Designing an antibody Fv against a FeoA-like domain

A surface rich in lysine and arginine poses a mixed chemical problem. Each of these side chains ends in a charge that needs water or a polar partner, but carries it on a long hydrocarbon stem that can lie against nonpolar groups. The site considered here, on the ferrous iron transporter FeoA-like domain-containing protein, sets such residues among carboxylates, small hydrophobic patches and exposed loop backbone. All structures and binding outcomes below are computed, and none has been measured in an assay.

Target sequence: MIKTLDNLKQGENGVISAFKGKGEVRKHLMEMGLVRGSDIKVERVAPLGDPIEVKIKGYSLSLRKEDAKKIEIEIA

Starting Fv: VH: QVQLVQSGAEVKKPGASVKVSCKASGYTFTGHLMHWVRQAPGQGLEWIGYIKPASGFTYYNQKFKNRVTMTRDTSTSTAYMELSRLRSEDTAVYYCAREVLIRPSYSYALDIWGQGTTLTVSS VL: DIQMTQSPSSLSASVGDRVTITCKASQSLGDDGFSDLNWYQQKPGKAPKLLIYAASNLESGVPSRFSGSGSGTDFTLTISPVQAEDFATYYCQQNYGSPWTFGAGTKLELK

Structure prediction before any mutation:
Amino acid sequence: MIKTLDNLKQGENGVISAFKGKGEVRKHLMEMGLVRGSDIKVERVAPLGDPIEVKIKGYSLSLRKEDAKKIEIEIA
Amino acid sequence: QVQLVQSGAEVKKPGASVKVSCKASGYTFTGHLMHWVRQAPGQGLEWIGYIKPASGFTYYNQKFKNRVTMTRDTSTSTAYMELSRLRSEDTAVYYCAREVLIRPSYSYALDIWGQGTTLTVSS
Amino acid sequence: DIQMTQSPSSLSASVGDRVTITCKASQSLGDDGFSDLNWYQQKPGKAPKLLIYAASNLESGVPSRFSGSGSGTDFTLTISPVQAEDFATYYCQQNYGSPWTFGAGTKLELK
């Protein structure tokens, strides 16, 4: 089952299956470890759904909802 | 030198299963995704899916999701693809291929391919 | 799924000719400089070989007579001048979306 990262709830996890971001944003996020096959977990979602805090490669990262919409997650 | 060496040709009857192996050498097996792609006789290339060797995570083309299983053994640097409930339409050459992330473009490609494993499914 | 349409399905050329092969995606594969399109060469009985990645970048060891161009939905592979060893089938492949998909291929036959 595939969802975009912005549609995951706190505590949900999965694996990144695709990233449809543009140039510099795509490059930046991939440098931070948001690449295909990476494990990701939503740790916290702010009250308005933005930002979204995730755990990736052992550290926490806050993402804007607009960026999370571009990240596809495979959920078991 | 980097290479992928696949298991030998298989002949199967409809309804059977096949398991193809792909042994990697010359690089860190767990550092790259491994894809499987097939090619029916006289036809183009069809993507089946990938496995992440480090974790065992798999992602399948929905066309195959109920019939394909990809596994790996990190101690032997070997990827496996099993296809079940075989049909004559599954007759093809099956390739494993290594994914590489190419910098500085941050683009993906299949840079190293196995030699292919021919599967024939006939009554 | 993103569909990849290649044309022509086959063509004949002489050594020294300029050949252009086209590939059209059913949706955009990214913006300029980040198009998620690759080209592969396959000779009979052999596995595919990566030629071009990200629409226009030559893989290491690929001769400069191969070039790729295009963005969005429309892409081309150009071979100029064609050499005898270029007889093969050429595939475009998108890796922008899942599933990854290939064009149906273009067979280059030497006259």

The prefixes H: and L: mark the binder's heavy and light chains, and residues without a prefix belong to the target. Numbering is sequential along each chain.

In the starting model, target R36 forms a salt bridge with H:E99 and is surrounded by H:L33, H:Y50, H:Y108 and L:W100. H:F57 and H:Y59 rest on the target's strands, H:Y106 lies along the helix bearing M30, and the light chain meets K20, K22, G23 and R26. Each variant is made from, and compared with, the reference, meaning the best design so far.

1. L:Y96L leaves computed binding about the same. In CDR-L3, leucine lies against K20 as tyrosine did, which suggests that in this pose either side chain can cover the lysine stem. The starting design remains the reference.

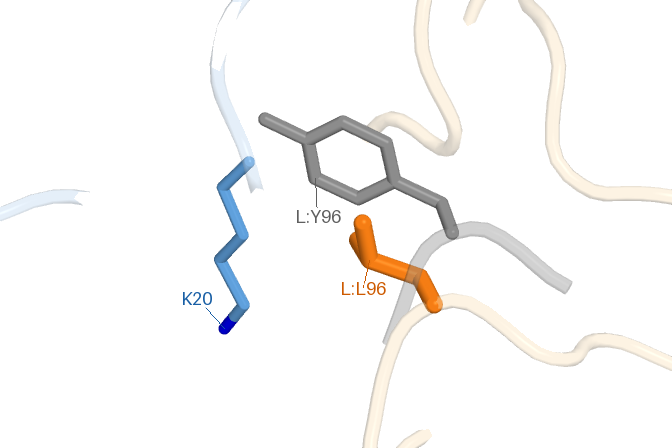
L:Y96L beside target K20, with the old side chain gray, the new one orange and target residues blue, as in all the close-ups. These views use one predicted model apiece and draw its polar contacts as dashes; some don't hold up in repeat predictions, and the text doesn't count them.

2. L:N95G ranks level with the reference and is not kept. Neither residue at this CDR-L3 position holds a steady contact with the target. Contacts appear elsewhere, including a hydrogen bond from H:Y50 to E74, but bring no net advantage.

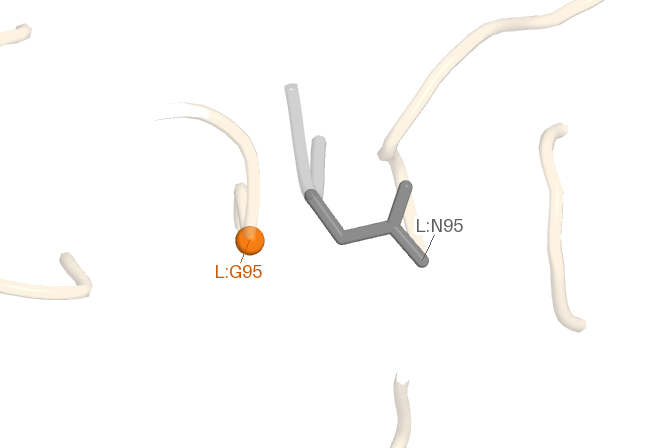
L:N95G, with no target residue near enough to be drawn.

3. With H:L101P + L:Y96D, predicted affinity is essentially unchanged. The aspartate exchanges tyrosine's contact with K20 for a salt bridge to K22, while the CDR-H3 proline, like the leucine before it, only grazes the target. CDR-H2 gains contacts with S17, but H:Y108 and L:W100 lose theirs with R36. Gains and losses may cancel, and the pair is set aside.

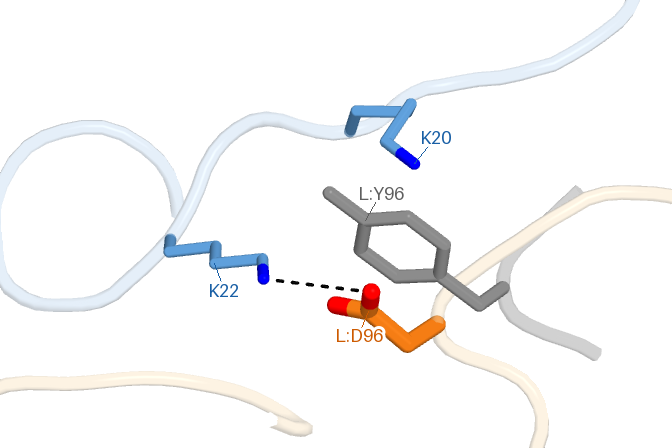
L:Y96D with target K20 and K22.

4. H:A54D makes no appreciable difference to the modelled interaction. The CDR-H2 alanine has no steady contact, and the aspartate brings a negative charge close to D39. Any repulsion is apparently tolerated, perhaps because water screens it. The reference stands.

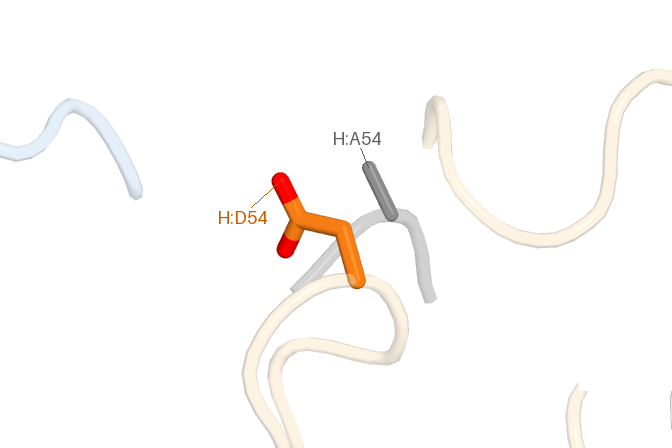
H:A54D, shown without target residues because none is within drawing range.

5. H:Y108D is predicted to bind more weakly. The CDR-H3 tyrosine lies against M30 and R36, whereas the aspartate variant cannot be placed reliably, so its contacts are unknown. A carboxylate might seem a natural partner for arginine, but it probably cannot replace the broad surface that a ring offers to both residues. Tyrosine stays.

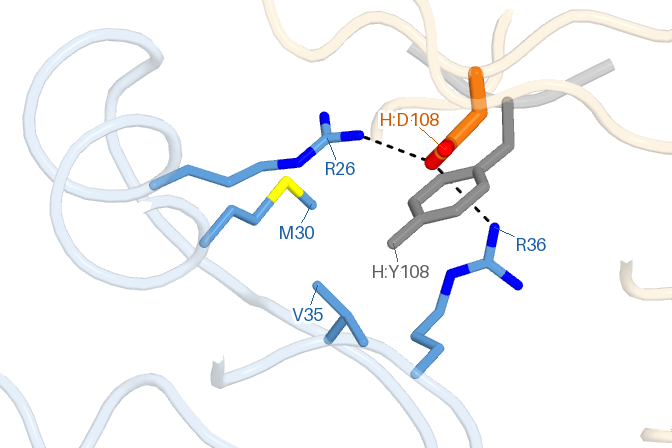
H:Y108D with target R26, M30, V35 and R36.

6. L:G33D ranks better and becomes the reference. Neither glycine nor aspartate at this CDR-L1 position touches the target steadily, and both the L:F34 contact with G23 and the L:D36 salt bridge to R26 are lost. The contacts therefore do not explain the gain. Longer-range attraction to the basic region around K22, or a change in loop shape, is possible.

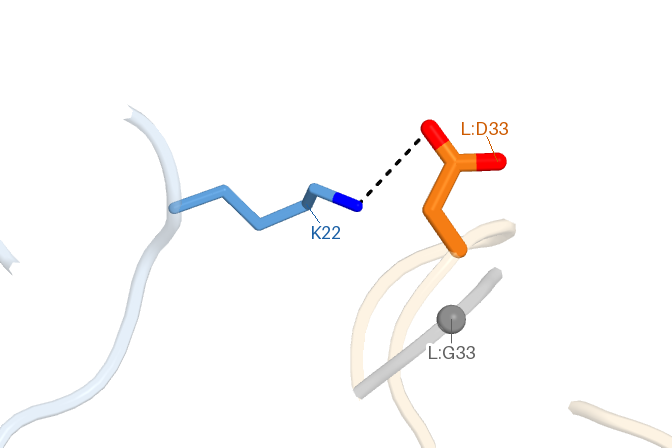
L:G33D near target K22, with the old binder laid onto the new pose.

7. Predicted affinity increases with H:R103K + L:F34N, and both mutations are carried forward. The CDR-H3 position has no steady contact before or after. In CDR-L1, a phenylalanine that brushes R26 becomes an asparagine that brushes G21 and R26, while H:Y106 gives up K27 and E31 and gains V35. A small amide may suit this polar edge better than a little-used ring, but neither mutation can be credited separately.

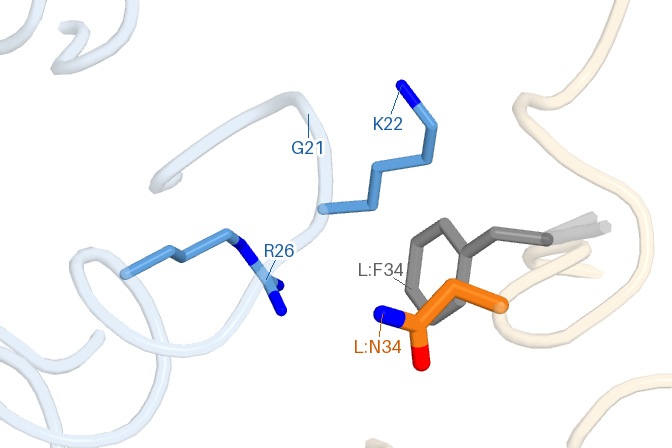
L:F34N with target G21, K22 and R26.

8. The modelled interaction gets weaker with H:F57A + L:W100Y. Phenylalanine spans V15, E74 and A76, whereas alanine scarcely reaches V15. The new CDR-L3 tyrosine keeps tryptophan's contact with R36 and adds hydrogen bonds to R36 and the S17 backbone, but the binder shifts and H:Y50 parts from E74. Lost nonpolar coverage may outweigh the polar gains, although either mutation could be responsible. Both are discarded.

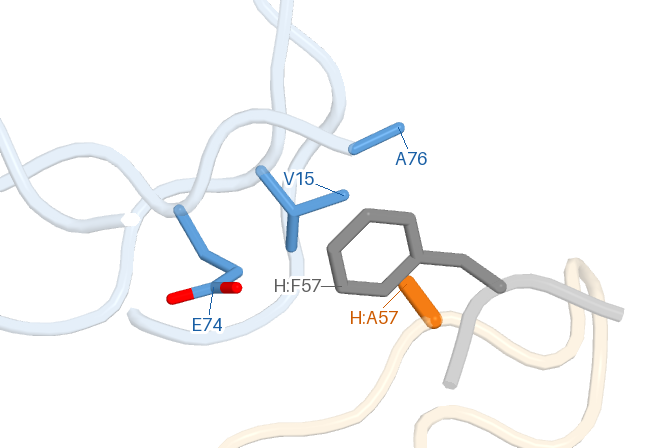
H:F57A with target V15, E74 and A76.

9. With L:P99A, computed binding goes up, and this variant becomes the reference. Neither residue makes steady contact from this CDR-L3 position, yet the pose changes. H:Y108 settles against M30, H:Y106 leaves V35 for E31, and L:D36 recovers its salt bridge to R26, while H:Y50 loses E74. The effect seems indirect: removing proline's backbone constraint may let the surrounding loops sit more favorably.

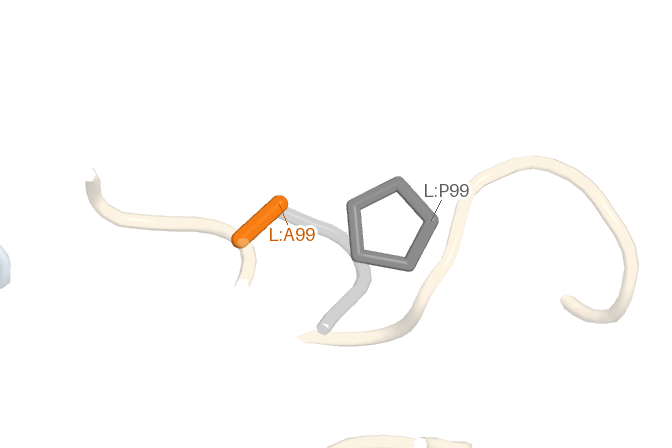
L:P99A, with no target residue close enough to appear.

10. H:S105A + H:A109V ranks about the same and is not adopted. These CDR-H3 positions lack steady target contacts in either form, consistent with small changes away from the contact surface having little effect.

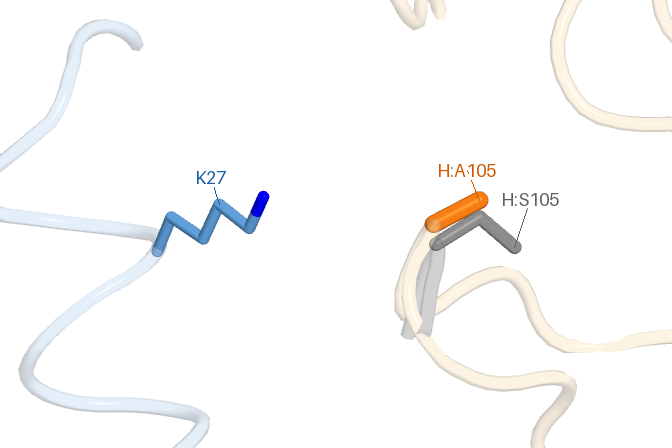
H:S105A with target K27.

11. H:Y106W + L:Y96P ranks far worse and is dropped. Tryptophan keeps the helix contacts with M30 and E31 and adds K27. Proline, however, only skims A18 and K20, where L:Y96 in the reference lies against K20 and G21 and hydrogen-bonds to the G21 backbone. H:Y59 also loses E74. Proline's lost contacts and restricted backbone are a plausible cause, but the bulkier tryptophan cannot be cleared.

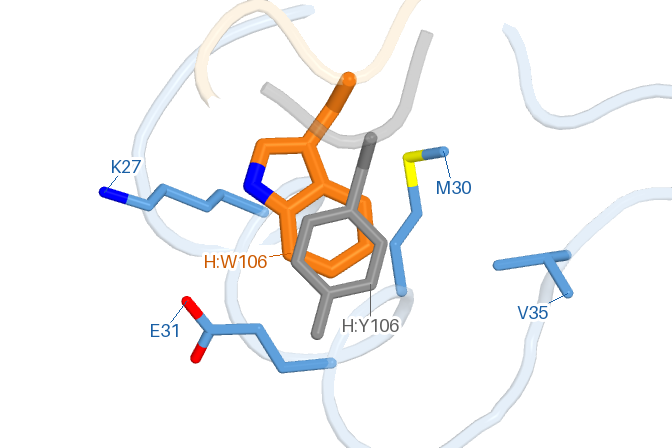
H:Y106W with target K27, M30, E31 and V35.

12. For H:P104Q + L:D31E, predicted affinity holds steady. Glutamine loses proline's faint contact with K27. In CDR-L1, an aspartate that touches K22 and hydrogen-bonds to the G23 backbone gives way to a longer glutamate that forms a salt bridge with K22. Hydrogen bonds also rearrange around H:Y106 and CDR-L3. The exchange appears even, and the reference is retained.

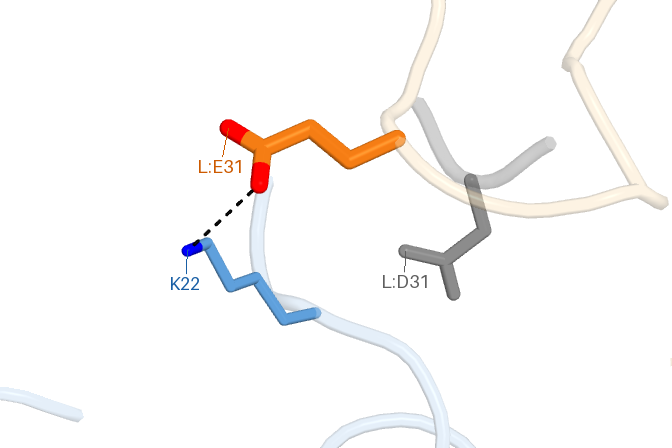
L:D31E beside target K22, with the old binder superimposed on the new pose.

13. Computed binding goes down with H:Y108L, which is rejected. Tyrosine covers M30 and R36 and hydrogen-bonds to the R36 backbone, while leucine makes only glancing contact with R36. The binder moves, and H:L33 loses R36 and G37. Since aspartate also ranks worse here, neither charge nor hydrophobicity alone seems to replace tyrosine's combination of reach, flat ring and hydroxyl.

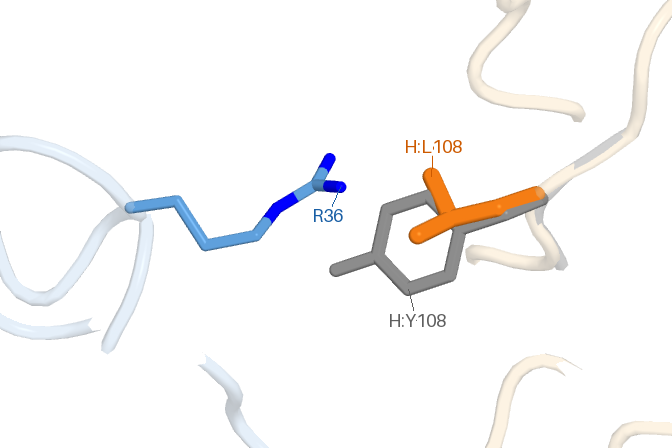
H:Y108L beside target R36, with the old binder overlaid on the new pose.

14. H:Y59R + L:S98Y is predicted to bind more weakly. Arginine keeps the contact with I2 and forms a salt bridge to E74. In CDR-L3, however, serine's hydrogen bonds to S17 and E72, and its backbone hydrogen bond to R36, give way to a ring resting on I2. The new ion pair may not repay the loss of this polar network, though the effects are not separated. Neither mutation is kept.

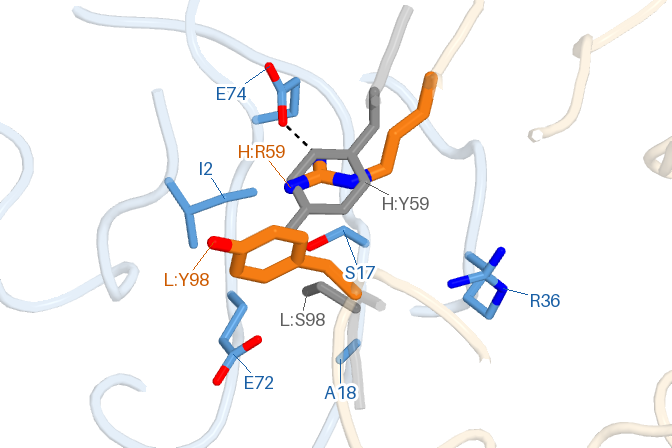
L:S98Y and H:Y59R with target I2, S17, A18, R36, E72 and E74.

15. Predicted affinity decreases with H:H35W + L:Y96Q, so the reference stands. Glutamine still touches K20 but lacks tyrosine's contact and hydrogen bond with G21. The CDR-H1 position has no steady target contact as histidine or tryptophan, yet both H:E99 and L:S98 lose some contact with R36. The missing tyrosine, added bulk within the Fv, or both could account for the decline.

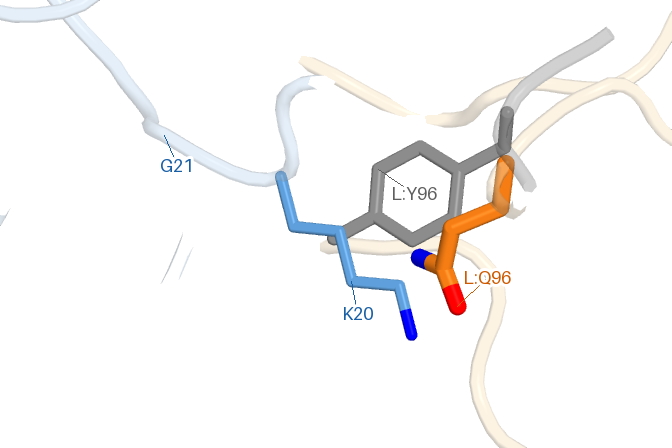
L:Y96Q with target K20 and G21.

16. With H:F57L + L:S98N, the modelled interaction gets far weaker, and the pair is discarded. Leucine retains V15 and A76 and adds E74, while asparagine still hydrogen-bonds to S17 and E72 and also touches I2. The backbone hydrogen bond that L:S98 made to R36 disappears, as does the contact of H:L33 with R36. These modest changes do not readily explain so large a loss, and it cannot be assigned to either mutation.

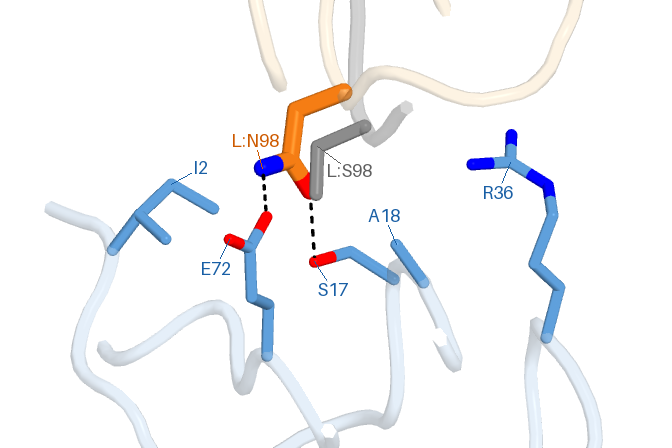
L:S98N with target I2, S17, A18, R36 and E72.

17. L:Y96D, now on its own, ranks worse and is not kept. Aspartate touches K20 and forms a salt bridge with K22, but gives up tyrosine's interactions with G21, and L:S98 loses its backbone hydrogen bond to R36. The same mutation was part of a neutral pair in variant 3, when tyrosine contacted only K20. It probably has more to replace in the present pose.

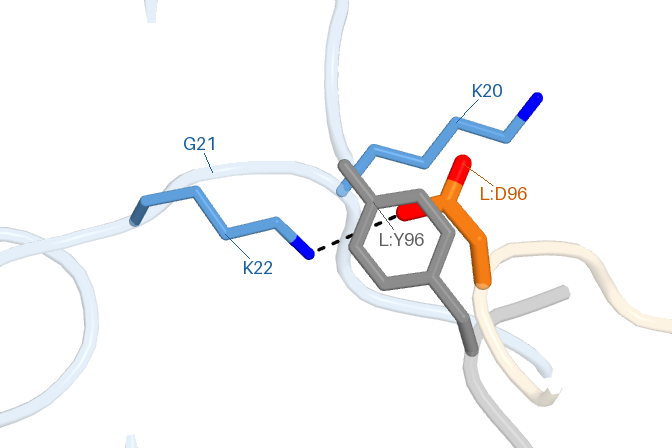
L:Y96D with target K20, G21 and K22.

18. Computed binding goes down with L:G30W, and glycine is retained. Where the CDR-L1 glycine only approaches G21 and K22, tryptophan lies against K22. However, the hydrogen bonds from L:Y96 to G21 and from L:S98 to R36 are lost, suggesting that the large ring gains its contact by disturbing neighboring CDR-L3.

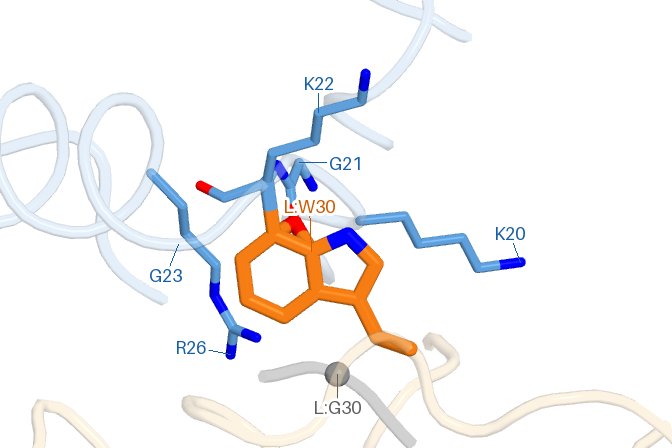
L:G30W with target K20, G21, K22, G23 and R26.

The best design overall is variant 9, which carries H:R103K + L:G33D + L:F34N + L:P99A. It ranks far better than the starting Fv, and its interface is predicted with confidence.

Final Fv: VH: QVQLVQSGAEVKKPGASVKVSCKASGYTFTGHLMHWVRQAPGQGLEWIGYIKPASGFTYYNQKFKNRVTMTRDTSTSTAYMELSRLRSEDTAVYYCAREVLIKPSYSYALDIWGQGTTLTVSS VL: DIQMTQSPSSLSASVGDRVTITCKASQSLGDDDNSDLNWYQQKPGKAPKLLIYAASNLESGVPSRFSGSGSGTDFTLTISPVQAEDFATYYCQQNYGSAWTFGAGTKLELK

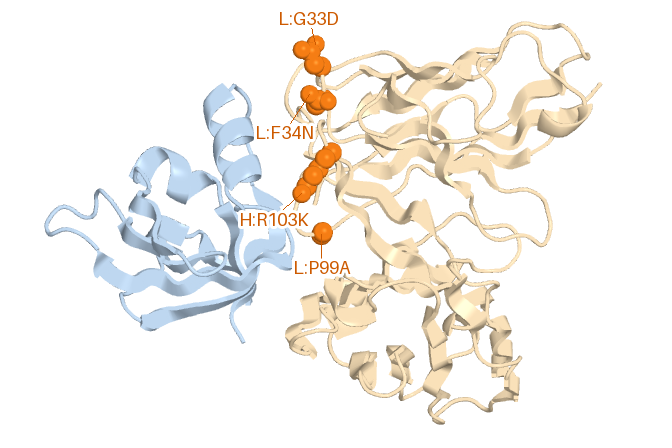
The whole final complex, with the target pale blue, the binder pale orange and the side chains that differ from the start as orange spheres.

The predictions favor a binder that encloses R36, with a carboxylate at H:E99 for its charge and nonpolar surfaces from H:L33, H:Y108 and L:W100 around it. Single mutations most clearly support tyrosine at H:Y108 and, in the final pose, at L:Y96, each pairing ring contact with a hydrogen bond to target backbone. An aromatic H:F57 over V15 and A76 and a small hydroxyl at L:S98 beside S17 and E72 also appear preferred, although that evidence comes from paired mutations. Around this center, H:Y106 covers M30 and E31, H:Y59 covers I2 and E74, and salt bridges join H:K52 to D39 and L:D36 to R26.

The predicted gains come from positions with little or no direct contact, in variants that make CDR-L1 more acidic or polar or remove the CDR-L3 proline. The models disfavor replacing the well-seated H:Y108 and L:Y96 or adding bulk at L:G30, and no variant whose mutated side chain forms a new salt bridge ranks better. On this surface they favor preserving the aromatic contacts and backbone hydrogen bonds while adjusting the loops that present them.